Our target is cytochrome c oxidase subunit 12, mitochondrial, from Neurospora crassa.

Target sequence: MSDDERVTKPFKFVTGVDARFPNVNQTKHCWQNYVDYHKCILAKGEDFAPCRQFWLAYRSLCPSGWYQRWDEQREAGNFPVKLE

Starting minibinder sequence: STGLTPAEIRARMRELRRQMNALMERMRQEGITREMLEEMARLFKEYFQLFMELVERGRLSEQDTRAFEALADAMHRTMGAEEIEFVVTQALQ

This is the structural model for those sequences.
């Protein structure tokens, strides 16, 4: 499914290589940790301590408006990635 | 650090937040240098470790969560995406 462009606040555009930080697309790390947190919670439960590392990562990496919108999409059934 | 009580862990976390907030104020006044980002990463890494210790011991509180969220919000008001990525990536190692 690639219909996440229906959201009113699109993902931040991907920046190119930055010599100060050569390794990573910053948007990808934010997104991966958000998805991994919710996959982990669905598979293991909210009280499974190792899932919390993904939570810390996405809460640190992502602007709050991004994951707040993704939370709304999940609750509404409009989230673009299957989490189960 | 595993020899600390939860109260001692929270006291250290408060001190780390104080230091990180002071560093972010310097970033706003002076501009962001690589040395400031490296120090921020060091402080944030210790904060992550202590946070996870509370989680693993079943002692994380709602107040601990709100304090972390406020810290993350302050970081996003102070640093750009690339700086945030650097700091957080170091802390996750």
């Amino acid at each position: 499914m690639s219909d996440d462009e229906r959201v009113t606040k699109p993902f931040k555009f991907v920046t190119g290589v930055d010599a100060r930080f050569p390794n990573v697309n910053q948007t990808k790390h934010c997104w991966q940790n958000y998805v991994d947190y919710h996959k982990c919670i669905l598979a293991k439960g909210e009280d499974f301590a190792p899932c919390r590392q993904f939570w810390l990562a996405y809460r640190s990496l992502c602007p709050s408006g991004w994951y707040q919108r993704w939370d709304e999409q999940r609750e509404a059934g409009n989230f673009p990635v299957k989490l189960e | 650090s595993t020899g600390l009580t939860p109260a001692e862990i929270r006291a250290r976390m408060r001190e780390l937040r104080r230091q990180m907030n002071a560093l972010m104020e310097r970033m706003r006044q002076e501009g962001i240098t690589r040395e400031m980002l490296e120090e921020m990463a060091r402080l944030f890494k210790e904060y992550f470790q202590l946070f996870m210790e509370l989680v693993e011991r079943g002692r994380l509180s709602e107040q601990d969560t709100r304090a972390f969220e406020a810290l993350a919000d302050a970081m996003h008001r102070t640093m750009g995406a690339e700086e945030i990525e650097f700091v957080v990536t170091q802390a996750l190692q």

Every structure here was modelled, and every effect on binding comes from a computed assessment of the interface rather than an experiment.

## Design 1: position 56

Let's begin on the binder's second helix, with E to D at position 56. The glutamate only grazed target A49.

Predicted binding was essentially unchanged. The aspartate grazed A49 too, so shortening this side chain probably gave up little. Elsewhere, binder R34 formed a salt bridge with target D4 but also approached the like-charged target R6. The starting design remained our incumbent, the best so far.

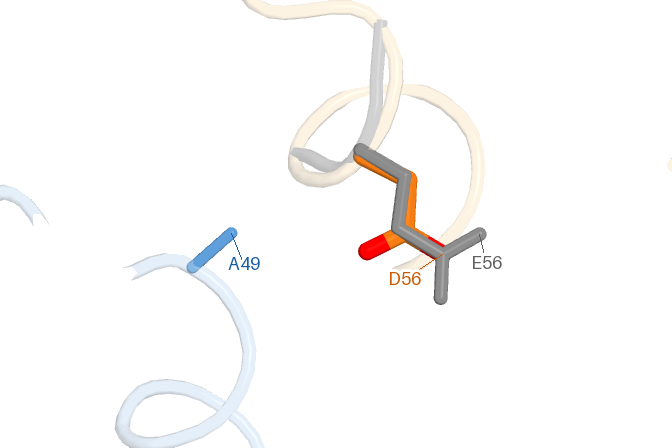
E to D at position 56 near target A49, with the old side chain in gray, the new one in orange and target residues in blue. These views use one predicted model apiece and draw its polar contacts as dashes; the discussion ignores those that don't recur across predictions.

## Design 2: positions 65 and 85

Next came T to L at position 65 and E to F at position 85. Binder T65, on helix 3, rested against target W55. Binder E85, on helix 4, lay against target Q26 and hydrogen-bonded to target H29.

This design underperformed the incumbent by a wide margin in silico and was dropped. It could not be placed reliably on the target, so we had no trustworthy contacts to explain why.

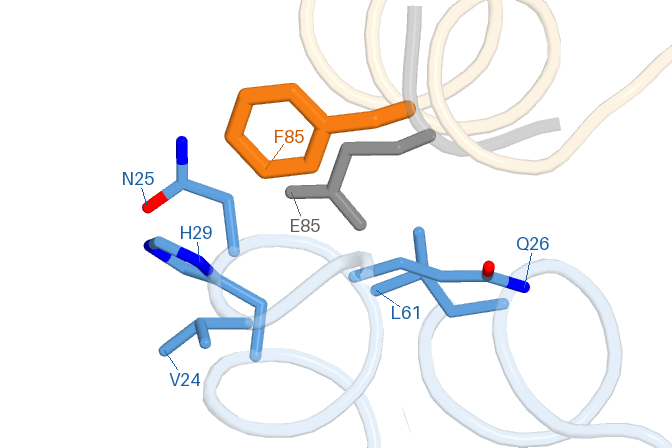
E to F at position 85, with target V24, N25, Q26, H29 and L61.

## Design 3: position 85

What about E to F at position 85 alone, replacing the same glutamate beside target Q26 and H29?

The design roughly tied the incumbent in silico and was not kept. The ring lay against target N25, Q26 and H29, and binder A81 reached target N23, so added packing may have offset the lost hydrogen bond. That cast suspicion for the previous failure on binder L65, either alone or combined with F85.

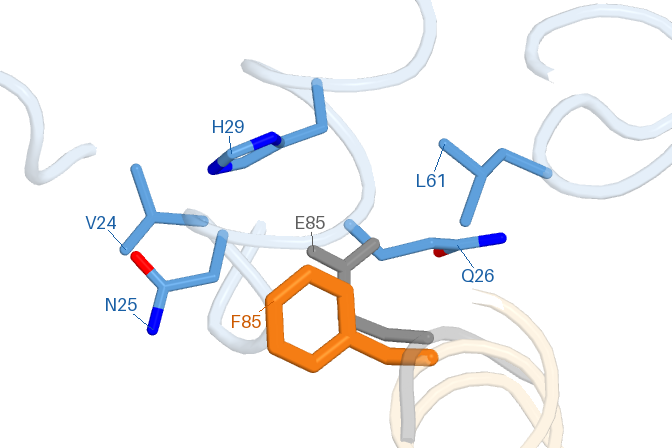
E to F at position 85 among target V24, N25, Q26, H29 and L61.

## Design 4: position 34

Back on helix 2, the substitution was R to W at position 34. The arginine had no consistent partner on the target.

The result was neither a better nor a poorer predicted binder. Yet the tryptophan met target R6, F11 and F13, with a backbone hydrogen bond to R6, and its binder neighbors picked up target V7 and F11. Meanwhile, binder F68 lost touch with target R59. Extra contacts evidently did not guarantee a gain, and the incumbent stayed.

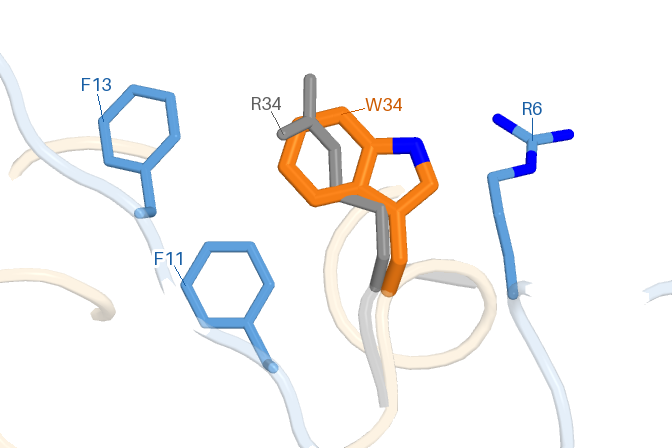
R to W at position 34, with target R6, F11 and F13.

## Design 5: positions 52 and 69

This design combined M to D at position 52 with E to D at position 69. Binder M52, on helix 2, lay across target R52, Q53 and L56, while binder E69, on helix 3, formed a salt bridge with target R59.

It outperformed the incumbent in silico, and both substitutions were carried forward. Binder D52 made a salt bridge with target R52, and binder D69 kept the bridge to R59. The binder also shifted, bringing its A81 onto target Q26 and taking its V55 off target A49. Short acidic side chains may have let it settle more comfortably against the two arginines, though we cannot divide the credit between them.

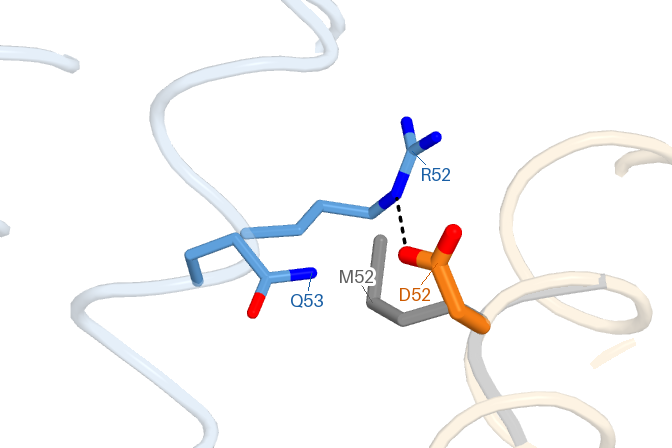
M to D at binder position 52, with target R52 and Q53.

## Design 6: positions 56 and 82

Onto the new incumbent went E to D at position 56 and E to Q at position 82. Binder E56 now had a salt bridge with target R52, whereas binder E82, on helix 4, had no stable contact.

The prediction hardly moved, and neither substitution was retained. Binder D56 preserved the bridge and Q82 merely brushed target Q26, so the chemistry probably changed too little to matter. New contacts from binder D73 to target S64 and binder H76 to target C62 brought no evident benefit.

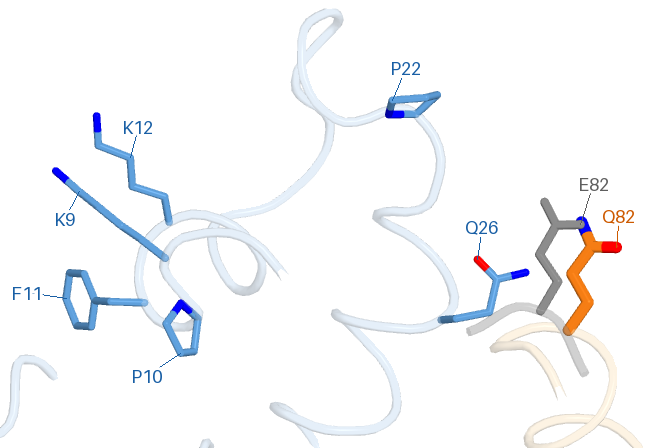
E to Q at position 82, with target K9, P10, F11, K12, P22 and Q26.

## Design 7: position 81

Now consider A to P at position 81, where the binder's helix 4 alanine touched target N23 and Q26.

In silico it was a draw, so the incumbent stood. Proline kept only the Q26 contact. Binder H76 and E82 gained target C62 and F13 respectively, while binder F68 lost target W55. Proline often disrupts helices but is tolerated near their beginnings, which may have applied here.

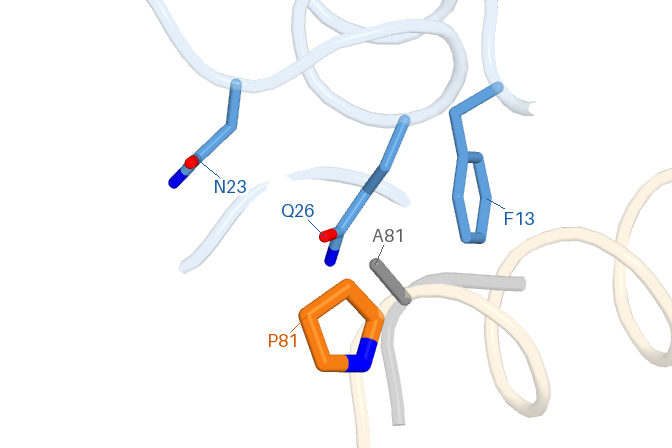
A to P at position 81, with target F13, N23 and Q26.

## Design 8: position 84

One turn along that helix came I to G at position 84. The isoleucine sat against target L61.

This was a poorer predicted binder, and it was set aside. Glycine made only glancing contact with target Q26 and L61. Binder F44 lost target S60 and binder F68 lost target W55, although helix 3 gained other contacts. The likely cost was the missing hydrophobic packing against L61, perhaps compounded by glycine's tendency to loosen a helix.

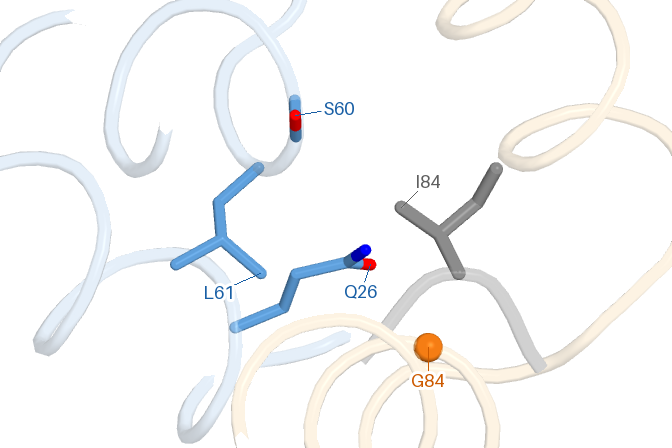
I to G at position 84, with target Q26, S60 and L61.

## Design 9: positions 48 and 85

Here F to L at position 48 accompanied E to F at position 85. Binder F48, on helix 2, leaned on target L56, and binder E85 touched and hydrogen-bonded to target H29.

The pair performed about as well as the incumbent in silico and was not adopted. Leucine scarcely reached target L56 and S60, while binder F85 again covered target N25, Q26 and H29. Binder F68 also lost L56, but binder D73 and H76 gained contacts. Thinner packing around L56 may have been balanced by the gains elsewhere.

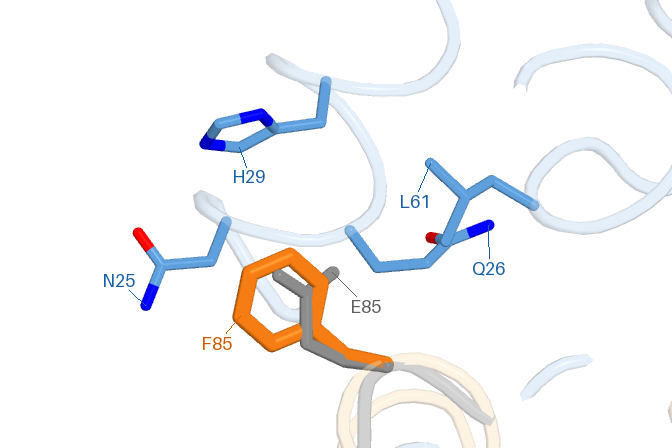
E to F at position 85 beside target N25, Q26, H29 and L61.

## Design 10: position 81

The alanine beside target N23 and Q26 was changed again, with A to S at position 81.

We got a comparable predicted binder, and the incumbent held. Serine hydrogen-bonded to both of those residues and touched target M1. On the binder's helix 3, D73 and H76 gained contacts while F68 lost target W55. Polar groups give up bonds to water when they pair, so the net reward may have been small.

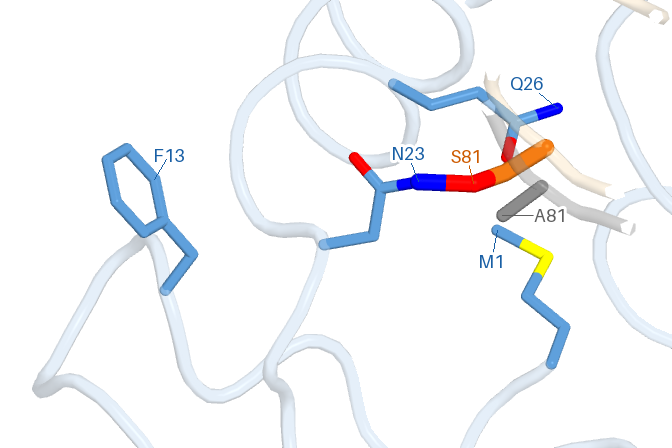
A to S at position 81, with target M1, F13, N23 and Q26.

## Design 11: position 55

On helix 2, the next substitution was V to A at position 55. The valine pressed against target R52.

Alanine made for a better predicted binder, which became the incumbent. It still touched R52, and binder D73 gained a hydrogen bond to target S64. That bond had also appeared in designs that merely tied, so it was unlikely to be the whole explanation. Perhaps the smaller side chain gave the arginine more room, and alanine also suits a helix better than branched valine does.

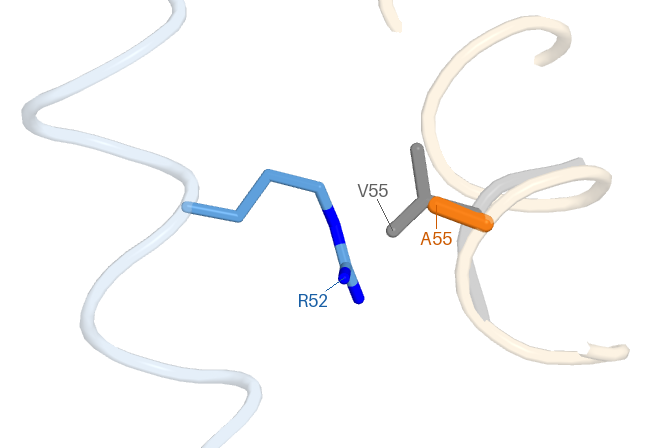
V to A at position 55, with target R52.

## Design 12: position 52

Then came D to S at position 52, replacing the binder aspartate that formed a salt bridge with target R52.

Predicted binding stayed about level, and the aspartate was retained. Serine only skimmed target R52 and L56. The bridge from binder E56 to R52 vanished too, as did the bond from binder D73 to target S64. These losses did not explain a tie, but they suggested that design 5 owed its gain to something besides the new charge, possibly removing methionine or shortening the side chain at position 69.

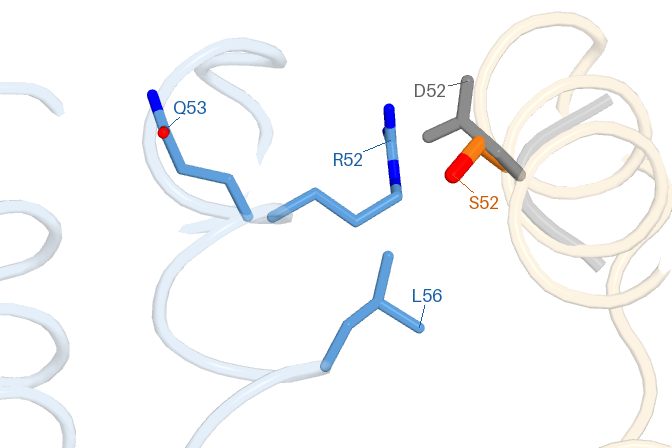
D to S at binder position 52, with target R52, Q53 and L56.

## Design 13: positions 44 and 81

This design paired F to Y at position 44 with A to P at position 81. Binder F44, on helix 2, lay against target S60, and binder A81 against target N23 and Q26.

Together they outperformed the incumbent in silico, and both were kept. Tyrosine still rested on S60, and proline on Q26, so the contacts offered no clear reason. Proline's earlier tie hinted at a role for tyrosine or for the combination, but that tie came on a different incumbent, and tyrosine was never tried alone.

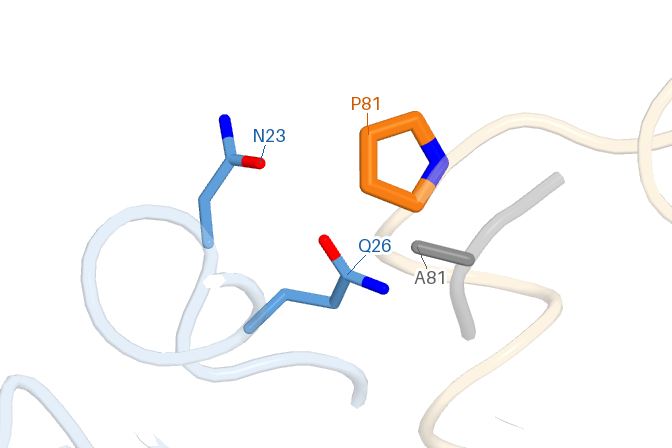
A to P at position 81, with target N23 and Q26.

## Design 14: positions 34 and 48

Two helix 2 substitutions followed, R to Q at position 34 and F to Y at position 48. Binder R34 had no lasting target contact, while binder F48 sat against target L56.

The design underperformed in silico and was discarded. Glutamine stayed clear of the target. Tyrosine kept the packing and hydrogen-bonded to target S60 and the L56 backbone. Binder Y44 and E85 also gained hydrogen bonds, but binder E56 lost its bridge to target R52. Accommodating a hydroxyl at position 48 may have cost more than the new bonds returned, though we cannot exclude an effect of the glutamine.

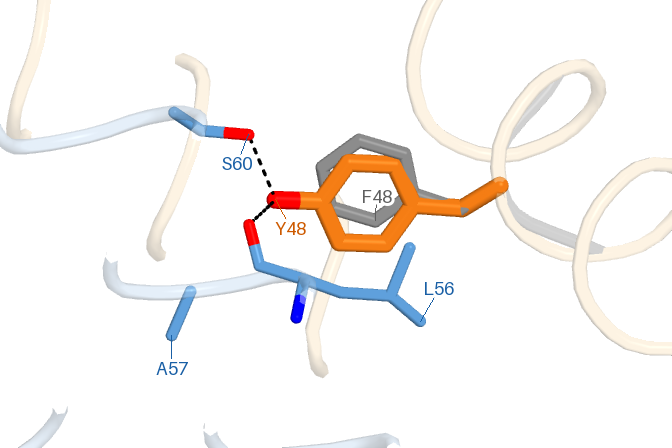
F to Y at position 48, with target L56, A57 and S60.

## Design 15: position 86

Over on helix 4, F to L at position 86 replaced a ring that made no regular contact with the target.

There was little to choose between this design and the incumbent in silico, so phenylalanine stayed. Leucine found no partner either, and binder P81 slipped off target Q26. This position probably contributed little to the interface.

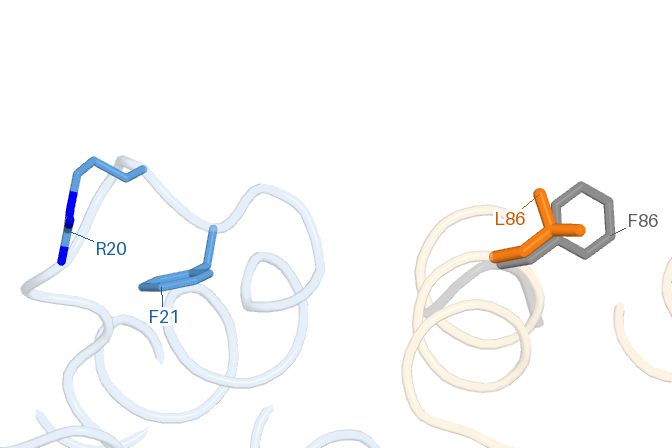
F to L at position 86, with target R20 and F21.

## Design 16: positions 56 and 82

An earlier pair returned on the current incumbent: E to D at position 56 and E to Q at position 82. Binder E56 bridged to target R52, and binder E82 just reached target N23.

Once more, predicted binding was about the same, and the pair was left out. Aspartate kept the salt bridge, and glutamine grazed target P22. Binder D52 gained a hydrogen bond to target Q53, while binder E85 traded its packing for a bond to the backbone of target Q26. Either acid apparently served at position 56.

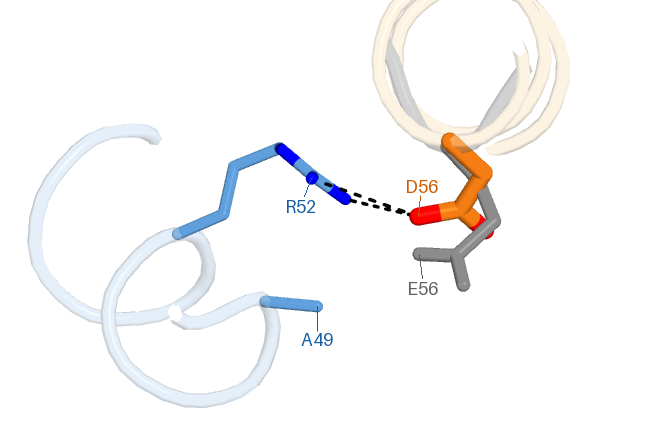
E to D at position 56, with target A49 and R52.

## What the predictions favored

The best overall was design 13, a far better predicted binder than the start, with a confidently modelled interface. It carried F to Y at position 44, M to D at position 52, V to A at position 55, E to D at position 69 and A to P at position 81.

Final sequence: STGLTPAEIRARMRELRRQMNALMERMRQEGITREMLEEMARLYKEYFQLFDELAERGRLSEQDTRAFDALADAMHRTMGPEEIEFVVTQALQ

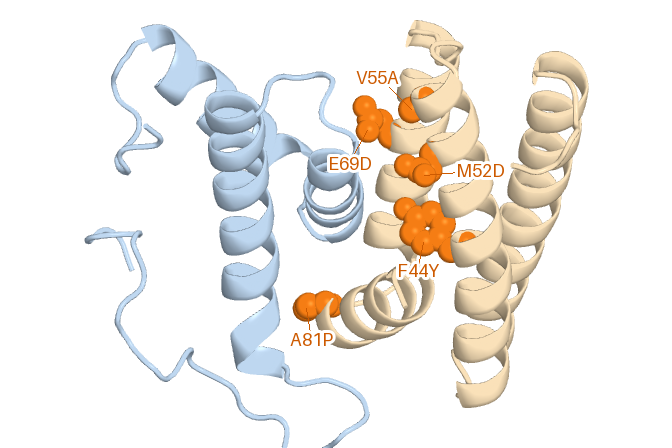
The whole final complex, with the target in pale blue, the binder in pale orange and side chains that differ from the start as orange spheres.

So what did this target want? The predictions favored a hydrophobic center, with binder F48, F51 and F68 covering the patch at target W55 and L56, binder I84 and V88 on target L61, and binder L92 on target A57. Alongside, binder Y44 met target S60, and binder H76 bonded to the S60 backbone while touching target C62 and P63.

Around that center, they favored short acids at binder positions 52 and 69, as a pair facing target R52 and R59, and a small alanine at position 55. Serine also served at 52, and either acid at 56. The edge near target Q26 was permissive, accepting alanine, serine or proline at binder position 81 and glutamate or phenylalanine at 85, with the best design pairing P81 with Y44.

The predictions argued against glycine at binder position 84 and, less certainly because each came with another substitution, against leucine in place of threonine at 65 and tyrosine at 48. They favored preserving the central packing and keeping side chains compact beside target R52 over simply collecting more contacts.